# Refining a nanobody against a Sphingopyxis NIL domain-containing protein

The target is a NIL domain-containing protein from an unclassified Sphingopyxis.

Target sequence: MTRQFRIVAYPDPQTLPRIIGVFAQRSLIPATLAARLCDGMVQIEVGFDDLDPATAAIVTAKLHEAVLVASARCDVIENAEDGCGAPATPTAAAA

Starting nanobody, numbered sequentially along the chain: QVQLQESGGGLVQAGGSLRLSCVASGRDKHARTEVWFRQAPGKERKFVAAIREMFAYYAESVKGRFTISRDNAKNTVHLQMNSLKPEDTAVYYCHSSFDMTNTAYWGKGTQVTVSS

Predicted complex (target, then binder):
Amino acid sequence: MTRQFRIVAYPDPQTLPRIIGVFAQRSLIPATLAARLCDGMVQIEVGFDDLDPATAAIVTAKLHEAVLVASARCDVIENAEDGCGAPATPTAAAA
Amino acid sequence: QVQLQESGGGLVQAGGSLRLSCVASGRDKHARTEVWFRQAPGKERKFVAAIREMFAYYAESVKGRFTISRDNAKNTVHLQMNSLKPEDTAVYYCHSSFDMTNTAYWGKGTQVTVSS
């Protein structure tokens, strides 16, 4: 089960270090990390393969506290299509 | 729907001061985060300062010279600009974010011109 944080933040040289620090302070190592500047805002995606819901909620709350973060959410992705698509055998096939 | 209106721009000599204001109308509650951006001629729009509740953050180029503040009773955000330099010449834009779903609004901008 993949959890992905989707963050929109203000463009400043300290934006990425401060956001990544939220994860580092909880000793979390992202499975994926992407950032791009789009329409004058920084769009950041941070993925984890196996992150418990309680930790995800705490991290989301910490991201919301950061002044450089415009928005943050954490999505659960079961059959992600991010270039490493899910196996062809869906959950129903296990029955 | 929210409308943002900037004011307080103008022409000022280097070393002078200006105070920008951004008034929000058409909403029931204040923005979660208020931000100032600026855009110099031929340049991309750049972050200047942000405020959320009591916490403020400033771009390095303006730290110590600019102060962002919020008057929640009047739905107004201010940018006090001191020790102005010609490099501060730009159109200044107000930006307000109202929730974590990235609902945000932009002002029309106010011109600041700093002559040497």

All structures and binding outcomes here are computational estimates, and none has been measured.

## Design 1

Problem: His95Asp and Asn102Gly alter the binder's CDR3, where His95 rests against target Tyr10 and Asn102 grazes target Ser71. How does the pair compare with the start?

Solution: It ranks far lower, with no reliable bound pose, and is dropped. Trading a ring for a charge beside target Tyr10 may be costly, and glycine may loosen the loop, but their effects cannot be separated.

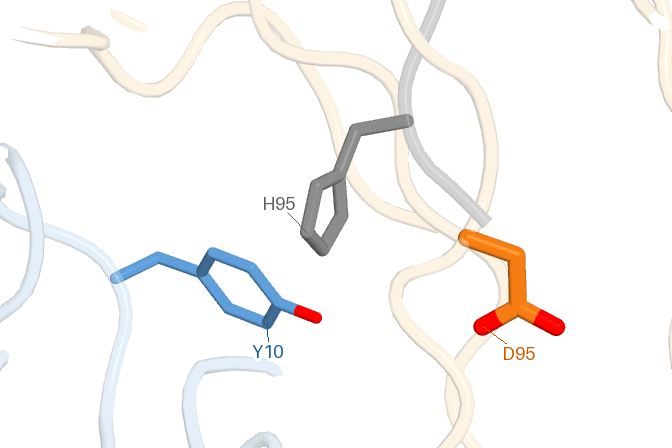
His95Asp beside target Tyr10, with the old side chain gray, the new one orange and target residues blue. In every panel, a dashed line is a polar contact in that particular model; the discussion ignores those that don't recur across predictions.

## Design 2

Problem: Binder Arg52, in CDR2, hydrogen-bonds to the backbone of target His64, Ala66 and Val69 and touches Val67. What does Arg52Lys do?

Solution: It is predicted to boost binding and is carried forward. Lysine keeps those interactions and adds packing against target Glu65 and Ala66. Its compact charged tip may fit among the backbone carbonyls better than arginine's broad one.

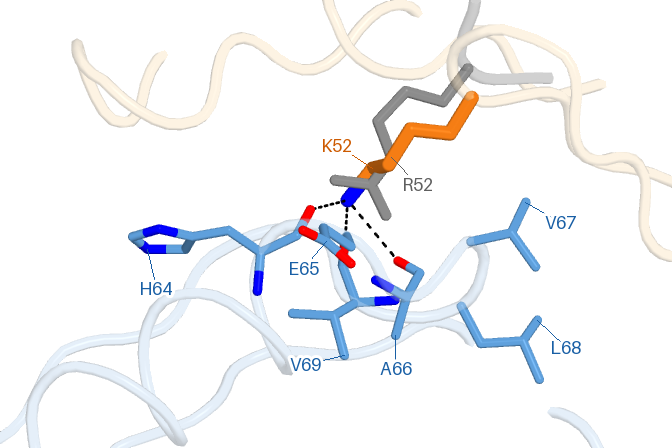
Arg52Lys with target residues His64 through Val69.

## Design 3

Problem: Binder Tyr57, in CDR2, hydrogen-bonds to target Asp12 and lies against Asp12, Gln14, Arg18, Val67 and Leu68. How does Tyr57Thr fare?

Solution: It is far inferior by the score to the best design so far, and cannot be placed confidently on the target. Threonine has a hydroxyl but is probably too short to span this patch.

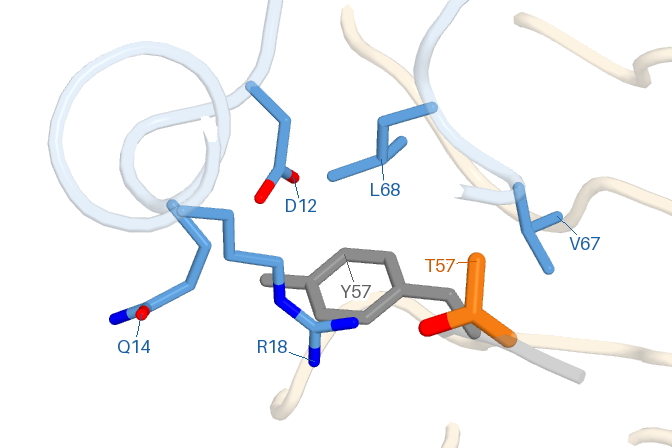
Tyr57Thr with target Asp12, Gln14, Arg18, Val67 and Leu68.

## Design 4

Problem: Tyr57Arg puts a long, positive side chain where the binder's ring meets target Asp12 and its neighbors. What follows?

Solution: The substitution is expected to hurt badly, and no dependable pose emerges. Arginine could pair with target Asp12, but it lacks the aromatic ring and may be repelled by target Arg18.

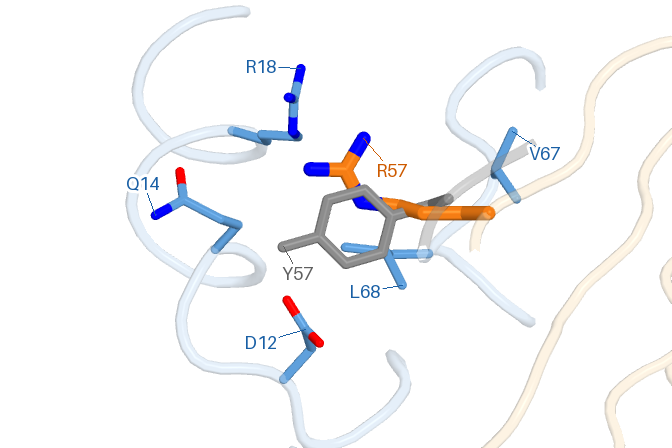
Tyr57Arg amid target Asp12, Gln14, Arg18, Val67 and Leu68.

## Design 5

Problem: Ala50Pro changes a CDR2 residue that skims target Val67, while Tyr57Phe removes the hydroxyl bonded to target Asp12. Where does this design rank?

Solution: It ranks lower and is set aside. Pro50 meets target Tyr10 and Val67, and Phe57 keeps the ring's packing, but the Asp12 hydrogen bond disappears and binder Phe47 loses contact with target Leu68. These losses may outweigh the gains, and either substitution could be responsible.

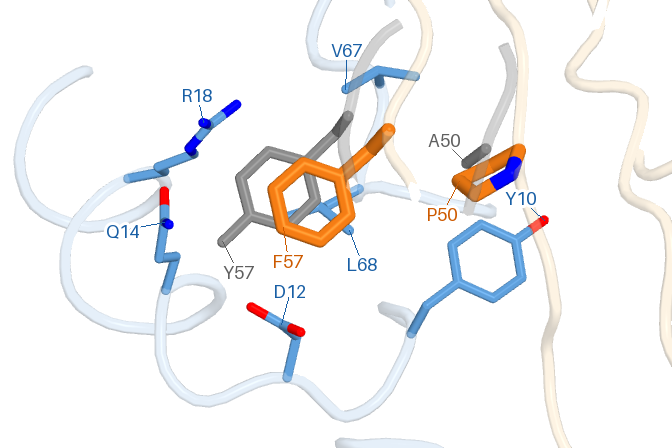
Tyr57Phe and Ala50Pro with target Tyr10, Asp12, Gln14, Arg18, Val67 and Leu68.

## Design 6

Problem: His95Ser replaces the binder's ring against target Tyr10 with a small polar group. What is the effect?

Solution: It is predicted to diminish binding sharply, leaving no credible pose. Since aspartate here also accompanies a large drop, histidine's packing against the tyrosine probably matters.

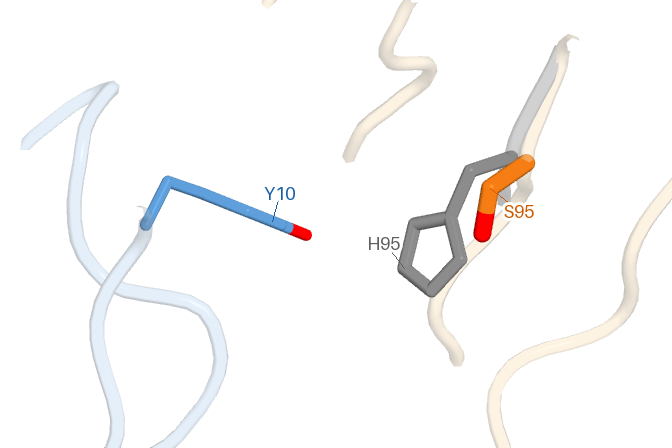
His95Ser, overlaid on the earlier design's pose, beside target Tyr10.

## Design 7

Problem: Binder Ala59, in CDR2, makes only glancing contact with target Asp12. How does Ala59Leu compare?

Solution: It ranks far below the best design so far, and its placement is uncertain. A bulkier, hydrophobic side chain may crowd the aspartate or shield it from water.

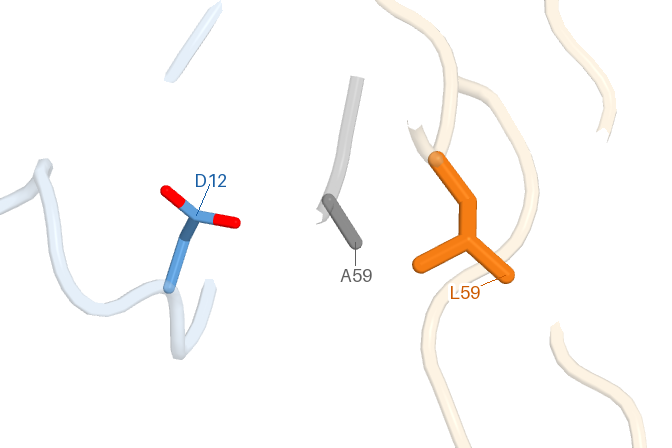
Ala59Leu next to target Asp12.

## Design 8

Problem: Tyr57Asn offers an amide in place of the binder's ring over target Asp12, Val67 and Leu68. What happens?

Solution: The design is far inferior by the score, with no convincing complex. Asparagine can form hydrogen bonds but likely lacks tyrosine's reach and packing surface.

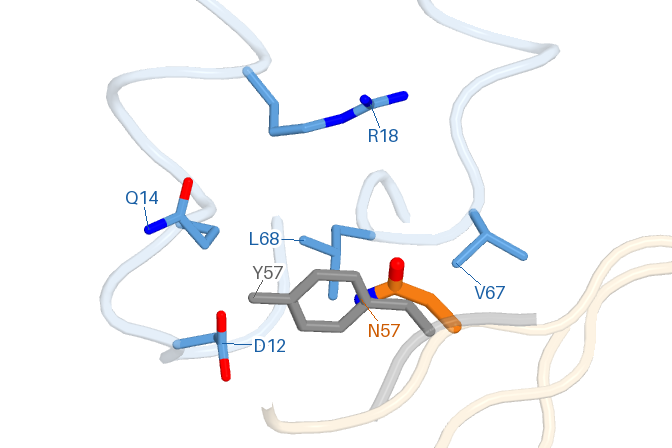
Tyr57Asn with target Asp12, Gln14, Arg18, Val67 and Leu68.

## Design 9

Problem: Binder Phe55, in CDR2, only brushes target Val67. What comes of Phe55Arg?

Solution: It is expected to help, and joins Arg52Lys in the best design so far. Arg55 lies against target Glu65 and hydrogen-bonds to its backbone, while binder Asp99 gains contact with target Ser71. A flexible, positive donor probably suits this acidic spot better than an underused hydrophobic ring.

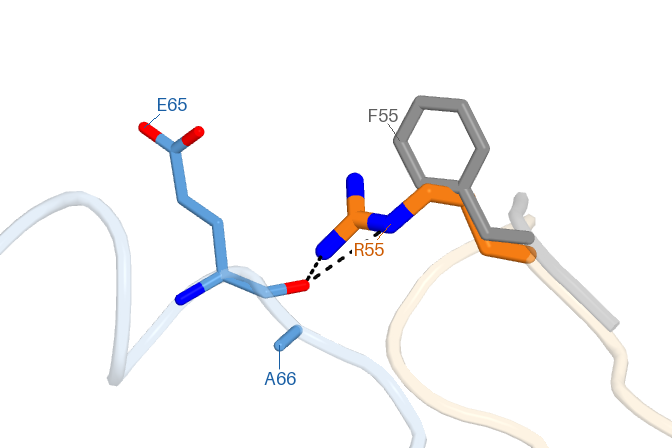
Phe55Arg near target Glu65 and Ala66.

## Design 10

Problem: Binder Ala50 lightly touches target Val67, and binder Asn102 now hydrogen-bonds to target Ser71. How do Ala50Glu and Asn102Gly fare together?

Solution: They rank far lower and yield no trustworthy pose. Burying a charge near the valine could be the cause, as could losing the serine hydrogen bond.

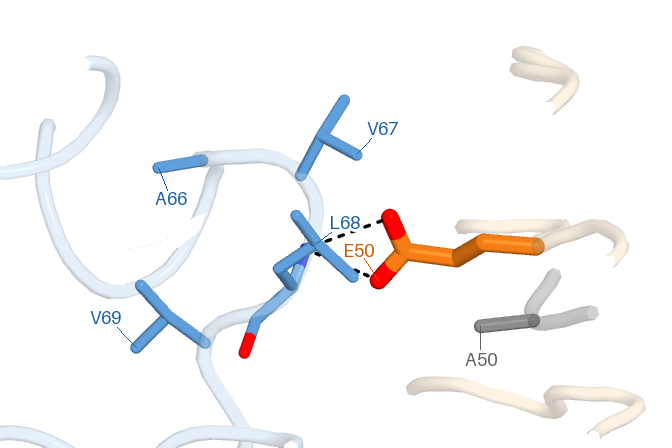
Ala50Glu with target Ala66, Val67, Leu68 and Val69.

## Design 11

Problem: Asn102Glu makes the binder's hydrogen-bond partner for target Ser71 longer and acidic. What results?

Solution: The ranking is essentially unchanged, so Asn102 stays. Glu102 forms a salt bridge with target Arg73 in place of the serine bond, apparently an even trade.

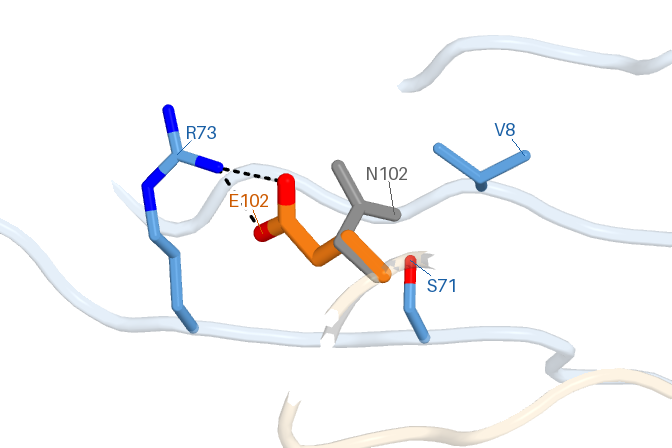
Asn102Glu with target Val8, Ser71 and Arg73.

## Design 12

Problem: Lys52Trp and Tyr57Asn replace the binder residues bonded to target Asp12 (Tyr57) and the backbone of target His64, Ala66 and Val69 (Lys52). What is the outcome?

Solution: Together they are predicted to diminish binding greatly, and no clear pose is found. Tryptophan seems ill suited to lysine's niche, but Tyr57Asn causes a large drop by itself, so tryptophan's share is unknown.

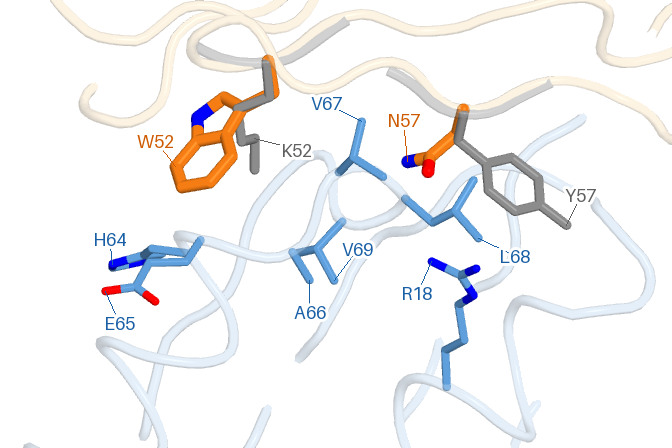
Lys52Trp and Tyr57Asn, overlaid on the earlier design's pose, with target Arg18 and His64 through Val69.

## Design 13

Problem: Tyr57Arg returns, now with Arg55 in the binder and Tyr57 still spanning the target patch around Asp12 and Leu68. How does it fare in this setting?

Solution: Again it ranks far lower, without a reliable pose. The apparent need for the ring persists.

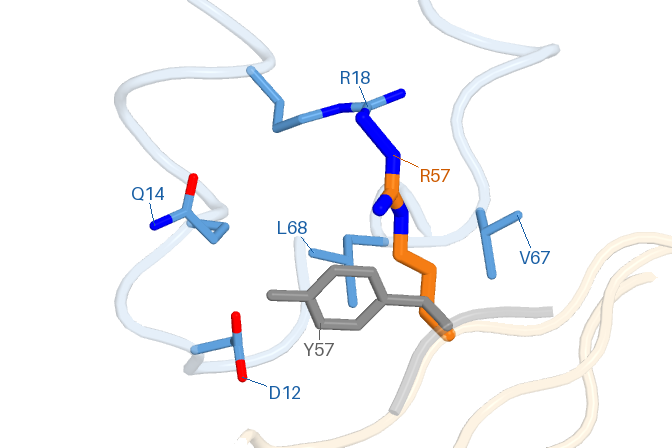
Tyr57Arg beside target Asp12, Gln14, Arg18, Val67 and Leu68.

## Design 14

Problem: Binder Ser97, in CDR3, hydrogen-bonds to target Tyr10 and touches target Ala70. What does Ser97Arg change?

Solution: The design scores about level and is not kept. Arginine retains the Ala70 contact but loses the hydrogen bond. Binder Arg55 gains packing against target Val67 as binder Asp99 leaves target Ser71, so gains and losses may cancel.

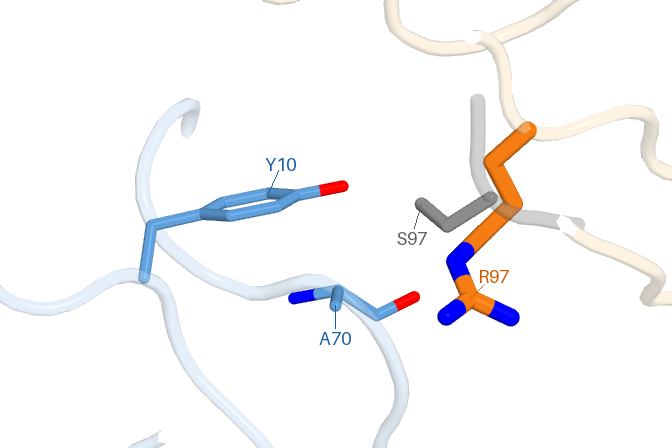
Ser97Arg with target Tyr10 and Ala70.

## Design 15

Problem: Ile51Val trims a CDR2 residue in marginal contact with target Val67. Where does it land?

Solution: It roughly ties the best design so far, and Ile51 remains. Valine's contact is just as faint, suggesting that the missing carbon adds little to the interface.

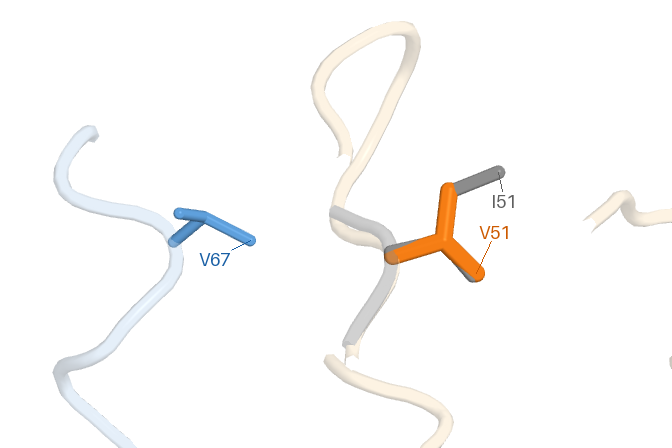
Ile51Val near target Val67.

## Design 16

Problem: Binder Asp99, in CDR3, sits against target Ser71. What does lengthening it through Asp99Glu do?

Solution: Predicted binding hardly moves, and Asp99 is retained. Glu99 makes no consistent target contact, which suggests that the serine contact is worth little.

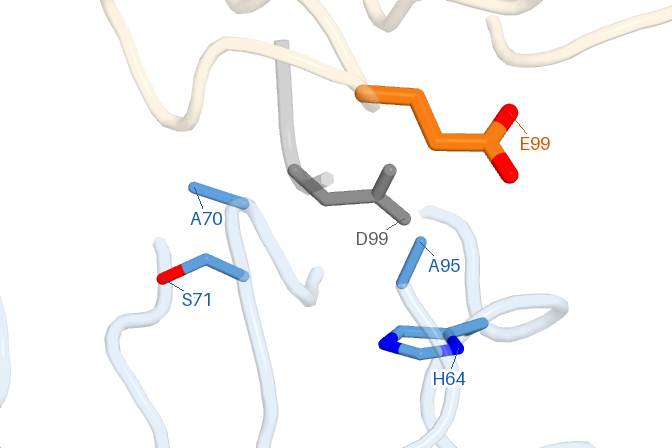
Asp99Glu with target His64, Ala70, Ser71 and Ala95.

## Design 17

Problem: Ala56Thr changes a CDR2 residue with no persistent target contact, and Asn102Glu again replaces the binder's partner for target Ser71. How does the combination rank?

Solution: It ranks higher, and both substitutions are kept. Glu102 forms its salt bridge with target Arg73, while Thr56 just reaches target Val67. Asn102Glu alone is neutral, so threonine seems to make the difference, by itself or with glutamate. Its faint contact does not explain why.

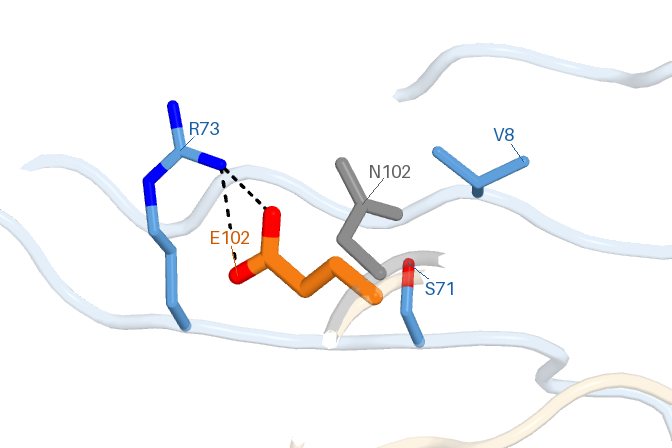
Asn102Glu beside target Val8, Ser71 and Arg73.

## What this target wants from a binder

The best design overall carries Arg52Lys, Phe55Arg, Ala56Thr and Asn102Glu. It ranks far higher than the start, and its interface is predicted with moderate confidence.

Final sequence: QVQLQESGGGLVQAGGSLRLSCVASGRDKHARTEVWFRQAPGKERKFVAAIKEMRTYYAESVKGRFTISRDNAKNTVHLQMNSLKPEDTAVYYCHSSFDMTETAYWGKGTQVTVSS

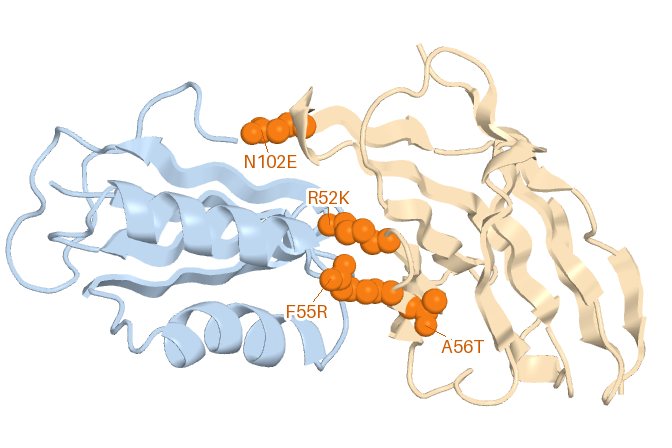
The final complex, with the target pale blue, the binder pale orange and side chains that differ from the start as orange spheres.

The predictions favor a binder that surrounds target Tyr10, using Thr33 and Val35 in CDR1, Phe37 and Phe47 in the framework, and His95 and Ser97 in CDR3. In CDR2, they favor lysine at 52 to hydrogen-bond to the backbone of target His64, Ala66 and Val69. They also favor tyrosine at 57, whose ring covers target Val67 and Leu68 while its hydroxyl reaches Asp12.

Around this core, arginine is preferred at binder position 55, although its contact with target Glu65 is not prominent in the final model. Threonine at 56 is favored together with glutamate at 102, which pairs with target Arg73. Binder positions 51, 97 and 99 tolerate the substitutions tried, though Asp99 ends up hydrogen-bonded to target His64 and the Ala72 backbone.

The predictions argue against replacing binder Tyr57, shrinking His95 or putting leucine at 59. Proline or glutamate at 50, tryptophan at 52 and glycine at 102 also warrant caution, but each appears only alongside another substitution.